Nanobody Design Against the Putative Regulator YurK

An aspartate on a loop of the target drew together a serine and a pair of arginines from the starting nanobody. That target was YurK, a putative HTH-type transcriptional regulator from Actinomycetes. Every structure and binding change here came from a computer's prediction, and none was measured.

Target sequence: MGDALEGPEPLHKQIAGIMRRRIQDGTYRPNQRVPSESELCDEFDVSRRTVRAAYAILAEEELIVTSPGRGTFVRVPPE

Starting nanobody: QVQLQESGGGLVQAGGSLRLSCAASGTIFSSYVFGWYRQAPGKQREWVAGISRRGRAYYADFVKGRFTISRDNAKNTVFLQMNSLKPEDTAVYYCNRWLEGPDDEESPWGKGTQVTVSS

Computed backbone of the complex, before any changes:
Amino acid sequence: MGDALEGPEPLHKQIAGIMRRRIQDGTYRPNQRVPSESELCDEFDVSRRTVRAAYAILAEEELIVTSPGRGTFVRVPPE
Amino acid sequence: QVQLQESGGGLVQAGGSLRLSCAASGTIFSSYVFGWYRQAPGKQREWVAGISRRGRAYYADFVKGRFTISRDNAKNTVFLQMNSLKPEDTAVYYCNRWLEGPDDEESPWGKGTQVTVSS
């Protein structure tokens, strides 16, 4: 159902789900930069706190990693 | 806590229109994201539409352009304009905040407002 916000789930969980799908379907490849917090705020018209909470979910799931000063990237899966 | 009161429902013929209102009381209405929901007898409550703090609207697929959500932060009110109503739209309609993050808590549900669309 694309990248639109919908349904009763909290917005941070919906954004995390959208980003997870983009990682899983290869829209963002391993070691590729994902959008900044500011870019996601603009895309979804949500607060920075909401985007930060979404990225916290993805980091907890070991899907992304933040490199200070360089941005946030898709984590390379362990083999 | 946000207290919510829905109004504007009623009985209409198929193809008709209704405008629902949701009056919210509380100190931070403009900081909340809101949604409209509906529950038909024997069914689970389902999300209909949502609106961001700055007025960006989102809709469930079944709406298909027939409904318009809006808000007036000066009046602490959320609206749902429903056009081209169908019997399938018959339900009790509720508003509530749309949760954004892990620290947000659900508000108590109001009594809702009954919408009945006759064929």

Numbering is sequential along each chain, with no antibody scheme. The aspartate was the target's D45, met by the binder's CDR2, while CDR3 ran along the target's P10, L11 and H12. Each variant carried replacements in the incumbent, the best binder so far, and succeeded it only by ranking higher.

1. With L99F and D103S in CDR3, predicted affinity diminished versus the incumbent. L99 had rested on the target's P10 and formed a backbone hydrogen bond with its L11, while D103 only grazed its R49. The variant could not be placed reliably, but an aromatic ring may have crowded that backbone pairing.

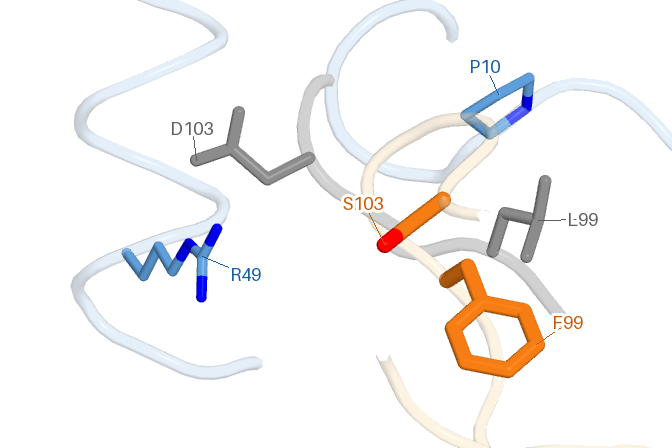
L99F and D103S near target P10 and R49, with old side chains gray, new ones orange and target residues blue. Only one of the repeated predictions is pictured each time, with dashes for its possible hydrogen bonds; a bond that most other predictions lack is treated as absent in the text.

2. Adding R56Y in CDR2 and L99E in CDR3 was expected to make binding weaker. R56 had hydrogen-bonded to the backbone of target E43 and lain against D45. No dependable pose emerged, though losing a positive charge beside that acidic patch was a plausible cost.

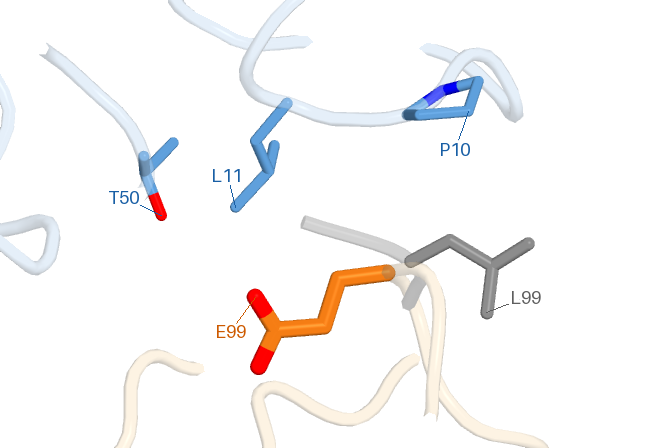
L99E, overlaid on the earlier pose, with target P10, L11 and T50.

3. The effect of W98H and D104E, both in CDR3, was predicted binding comparable to the incumbent's. W98 had covered target L5, E6 and L11, and D104 had formed a salt bridge with target R49. Glutamate preserved the charge, but the uncertain pose left the tolerance of a smaller ring unexplained. Neither replacement was kept.

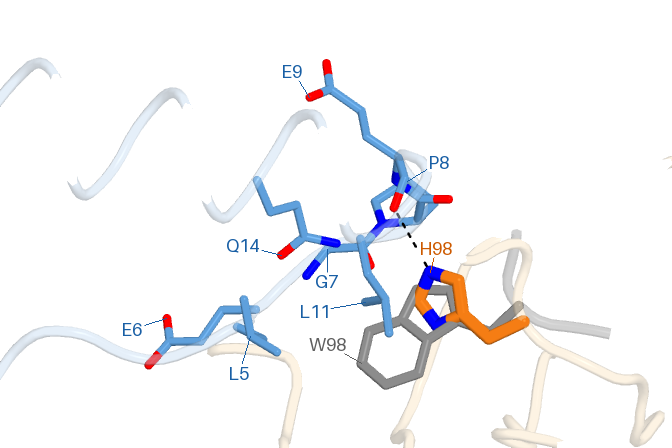
W98H among target L5, E6, G7 and L11.

4. The variant with S52H and R53G in CDR2 was predicted to bind more weakly. S52 had hydrogen-bonded to target D45, whereas R53 merely brushed target S47. The pose was unresolved, but a rigid imidazole may have fitted poorly, or glycine may have loosened the loop.

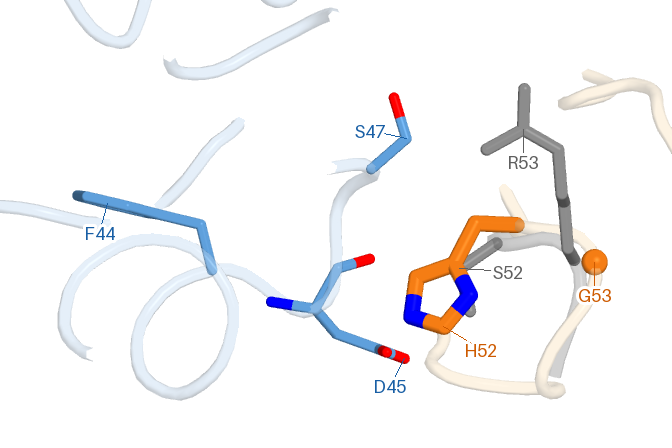
S52H and R53G, overlaid on the earlier pose, with target F44, D45 and S47.

5. With Y58P in CDR2 and E100Q in CDR3, computed affinity fell. Y58 had touched target L5 and hydrogen-bonded to the backbone of F44. E100 had contacted target L11 and hydrogen-bonded to H12 and T50. Glutamine, being neutral, might accept hydrogen bonds less strongly, but no trustworthy pose separated the two effects.

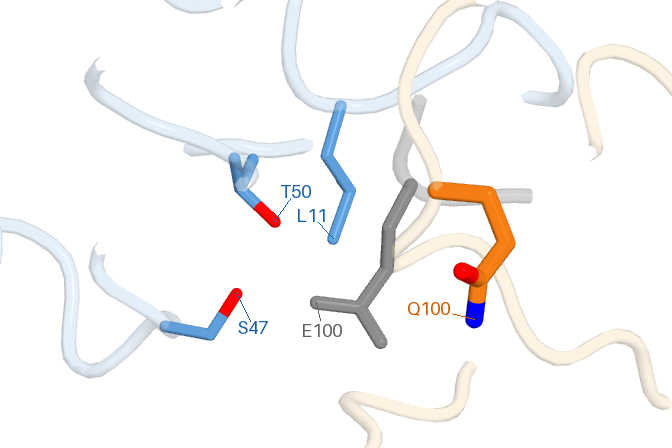
E100Q beside target L11, S47 and T50.

6. Adding Y58F and L99W was expected to weaken binding. Phenylalanine lacked the hydroxyl that could reach the target's F44 backbone, and tryptophan brought another large ring to the position beside target P10. Either could have hurt, and the model settled on no clear arrangement.

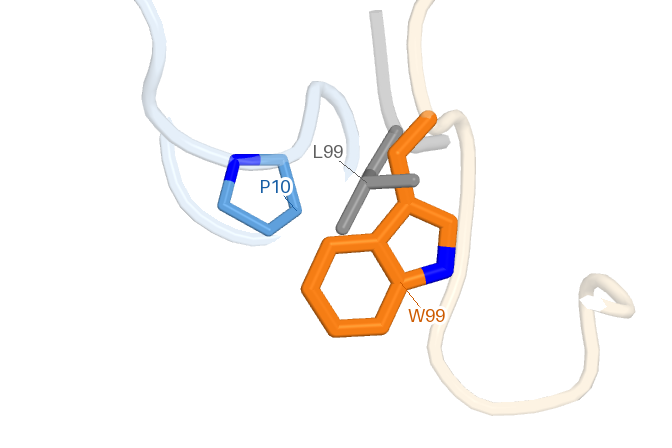
L99W next to target P10.

7. W98N and G101H in CDR3 reduced predicted engagement. Asparagine offered little of the broad surface that W98 had laid over target L5 and L11, and histidine added bulk where G101 had skimmed target H12. With the pose in doubt, both explanations remained conjecture.

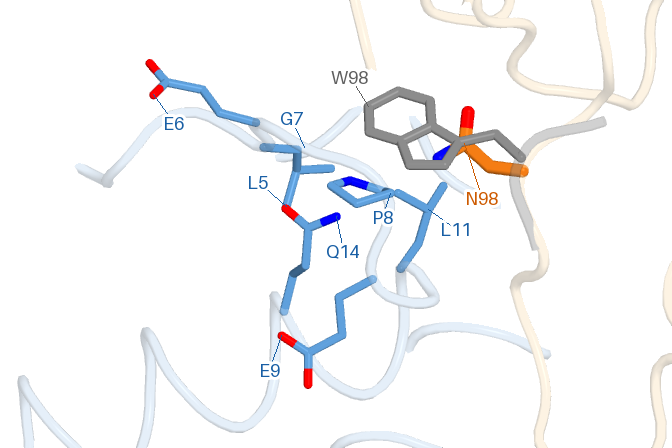
W98N among target L5, E6, G7 and L11.

8. The variant with V33F in CDR1 and L99R in CDR3 was predicted to bind more strongly. V33 had touched only target L11, but F33 also reached V46, apparently filling a hydrophobic space. R99 kept leucine's contacts, and E100 gained a backbone hydrogen bond to target L11. The contacts pointed toward F33, although it was not tested alone. Both replacements went forward.

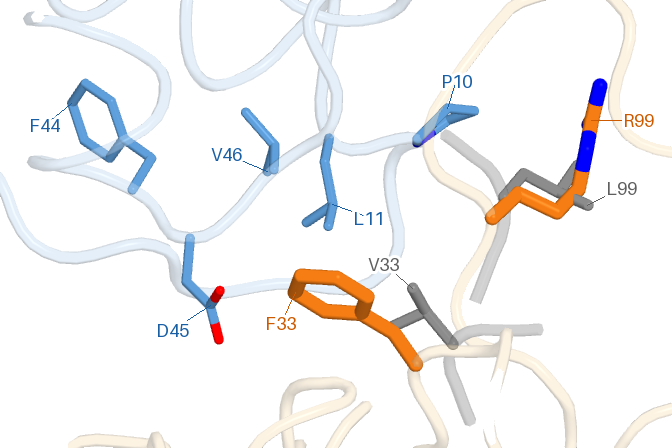
L99R and V33F with target P10, L11 and V46.

9. With S52Q and D103Y, predicted affinity improved. Q52 exchanged serine's hydrogen bond to target D45 for one to the backbone of F44. D103 had lacked a steady partner, whereas Y103 lay against target R49 and hydrogen-bonded to its backbone. Aromatic rings often pair well with arginine. Neighboring contacts also shifted, and the binder's D61 no longer sat close to the like charge of target E6. This became the incumbent.

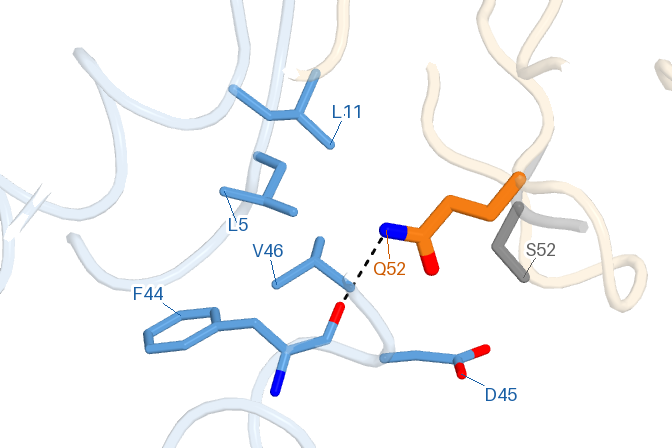
S52Q with target L11, F44, D45 and V46.

10. Adding Y58F and Y103F was expected to make binding far weaker. Both replacements removed a hydroxyl. Y58 by then only rested on target A4 and L5, so suspicion fell on Y103 and its hydrogen bond to target R49. No reliable pose confirmed this.

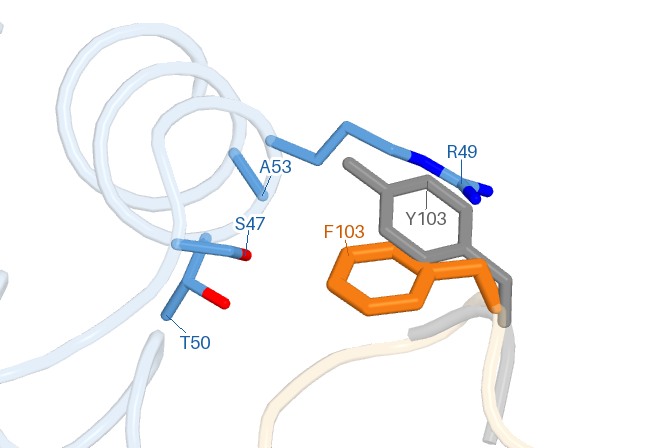
Y103F near target S47, R49, T50 and A53.

11. R53K, Y58N and G101S together sharply reduced computed engagement. Y58 had covered target A4 and L5, while R53 and G101 made only glancing contacts. Polar asparagine may have suited that nonpolar spot poorly, but an uncertain pose left the size of the loss unexplained.

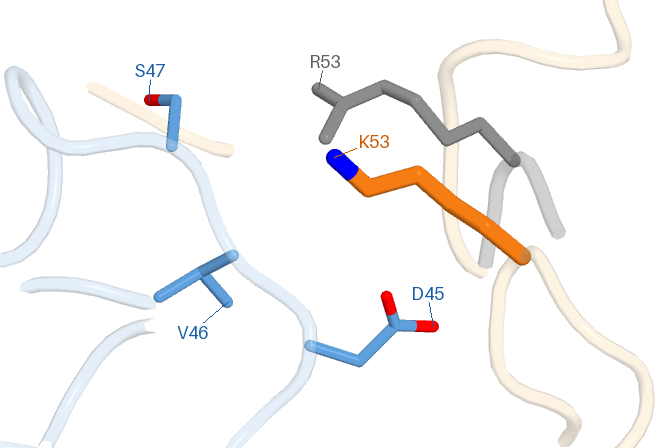
R53K beside target D45, V46 and S47.

12. The variant with R99L, G101N and E105K, all in CDR3, was predicted to bind more strongly. The restored leucine made the same contacts as arginine, and neither residue at 105 held the target steadily. N101, however, settled against target R49 and T50 and hydrogen-bonded to T50, the likeliest source of the gain. All three went forward, even though E100 lost its backbone bond to target L11 and Y103 its bond to target R49.

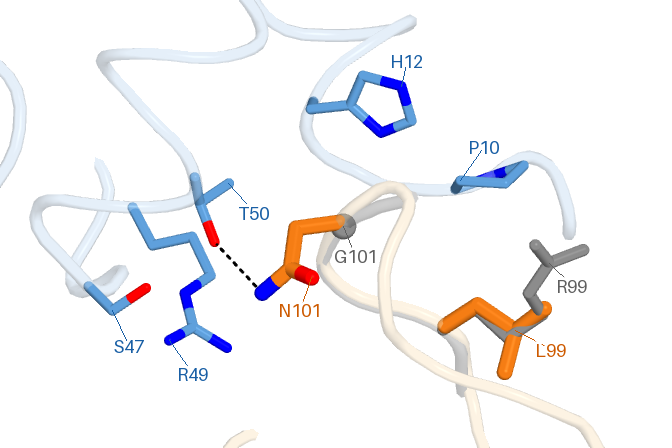
R99L and G101N with target P10, H12, R49 and T50.

13. With R54Y in CDR2 and N101G and P102A in CDR3, predicted affinity dropped steeply. Gone were the side chains that formed a salt bridge with target D45, hydrogen-bonded to T50, and nestled against H12 and A53. Glycine and alanine may also have made CDR3 floppier. No firm pose apportioned the damage.

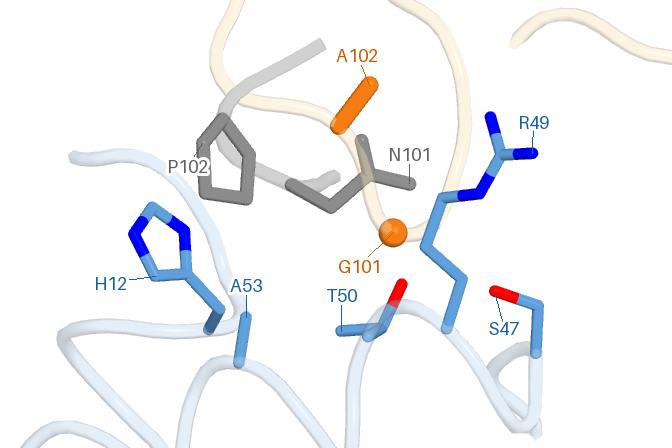
N101G and P102A, overlaid on the earlier pose, with target H12, R49, T50 and A53.

14. Adding W98I and P102Y was expected to weaken binding greatly. W98 had leaned on target L11 and hydrogen-bonded to the backbone of G7, which isoleucine's side chain could not do. Tyrosine may have been too large for proline's place by target H12 and A53. The variant's placement was uncertain.

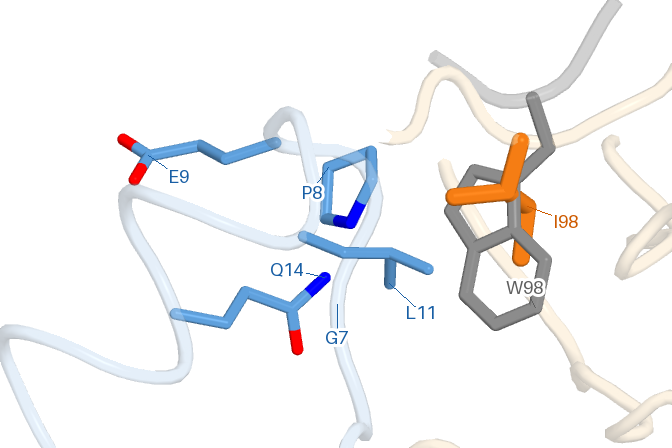
W98I with target G7, P8 and L11.

15. Y58P and D104E improved predicted engagement. P58 kept contact with target L5 but gave up A4, and Q52 now reached target L11. Neither residue at 104 had a steady partner, so the contacts explained little of the gain. Y58P had fared worse alongside E100Q in variant 5, suggesting that its partner or the surrounding sequence mattered. Both replacements were kept.

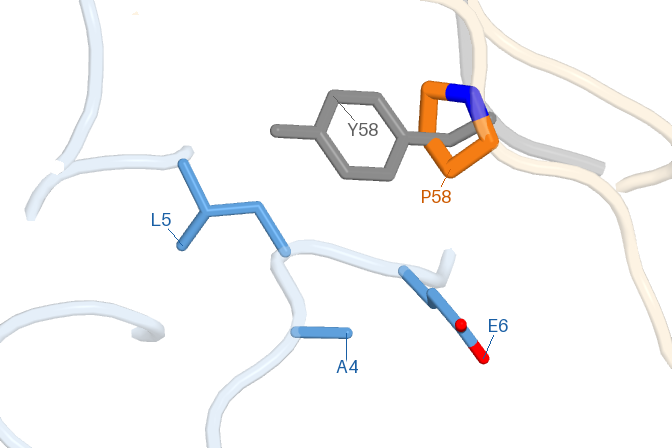
Y58P beside target A4, L5 and E6.

16. The variant with R56K and Y103R was predicted to bind far more weakly. Lysine kept the charge but lacked the guanidinium suited to bonding with the target's E43 backbone. R103 put a positive charge where tyrosine had lain against target R49. Repulsion was plausible, though no credible pose showed it.

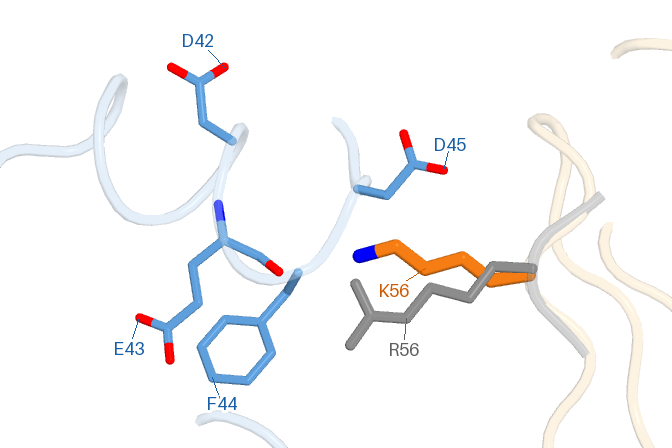
R56K, overlaid on the earlier pose, with target D42, E43, F44 and D45.

The best design overall was variant 15, which had a confidently modelled interface and far better predicted binding than the start. It carried V33F, S52Q, Y58P, G101N, D103Y, D104E and E105K.

Final nanobody: QVQLQESGGGLVQAGGSLRLSCAASGTIFSSYFFGWYRQAPGKQREWVAGIQRRGRAPYADFVKGRFTISRDNAKNTVFLQMNSLKPEDTAVYYCNRWLENPYEKESPWGKGTQVTVSS

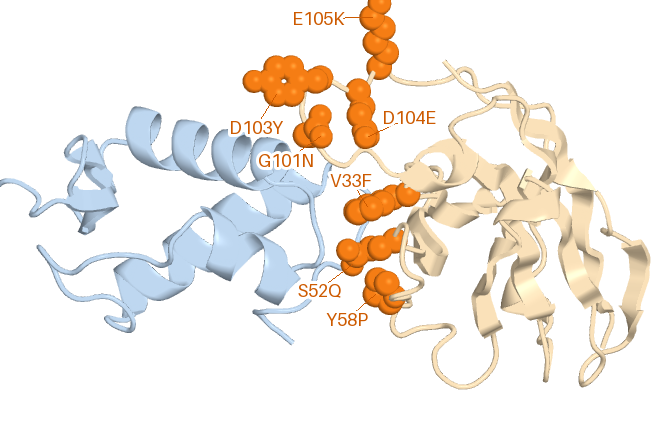
The final complex, with the target pale blue, the binder pale orange and side chains differing from the start as orange spheres.

Because replacements always came in groups, the preferences at single positions were inferences. The predictions favored hydrophobic cover for the target's L5, L11 and V46, supplied by binder F33, P58 and W98. Around the target's E43 to D45, they favored positive charge and hydrogen-bond donors, from binder R54, R56 and Q52. The binder's framework added W47 against target E6 to P8, and K64 paired with E6.

In CDR3, the predictions favored leucine or arginine at 99, with its backbone bonded to target L11. They favored polar E100 and N101 for target T50, compact P102 against target H12 and A53, and Y103 against target R49. They argued for avoiding aromatic or acidic residues at 99, asparagine or isoleucine at 98, a positive charge at 103, and the loss of the arginines facing the target's acidic patch.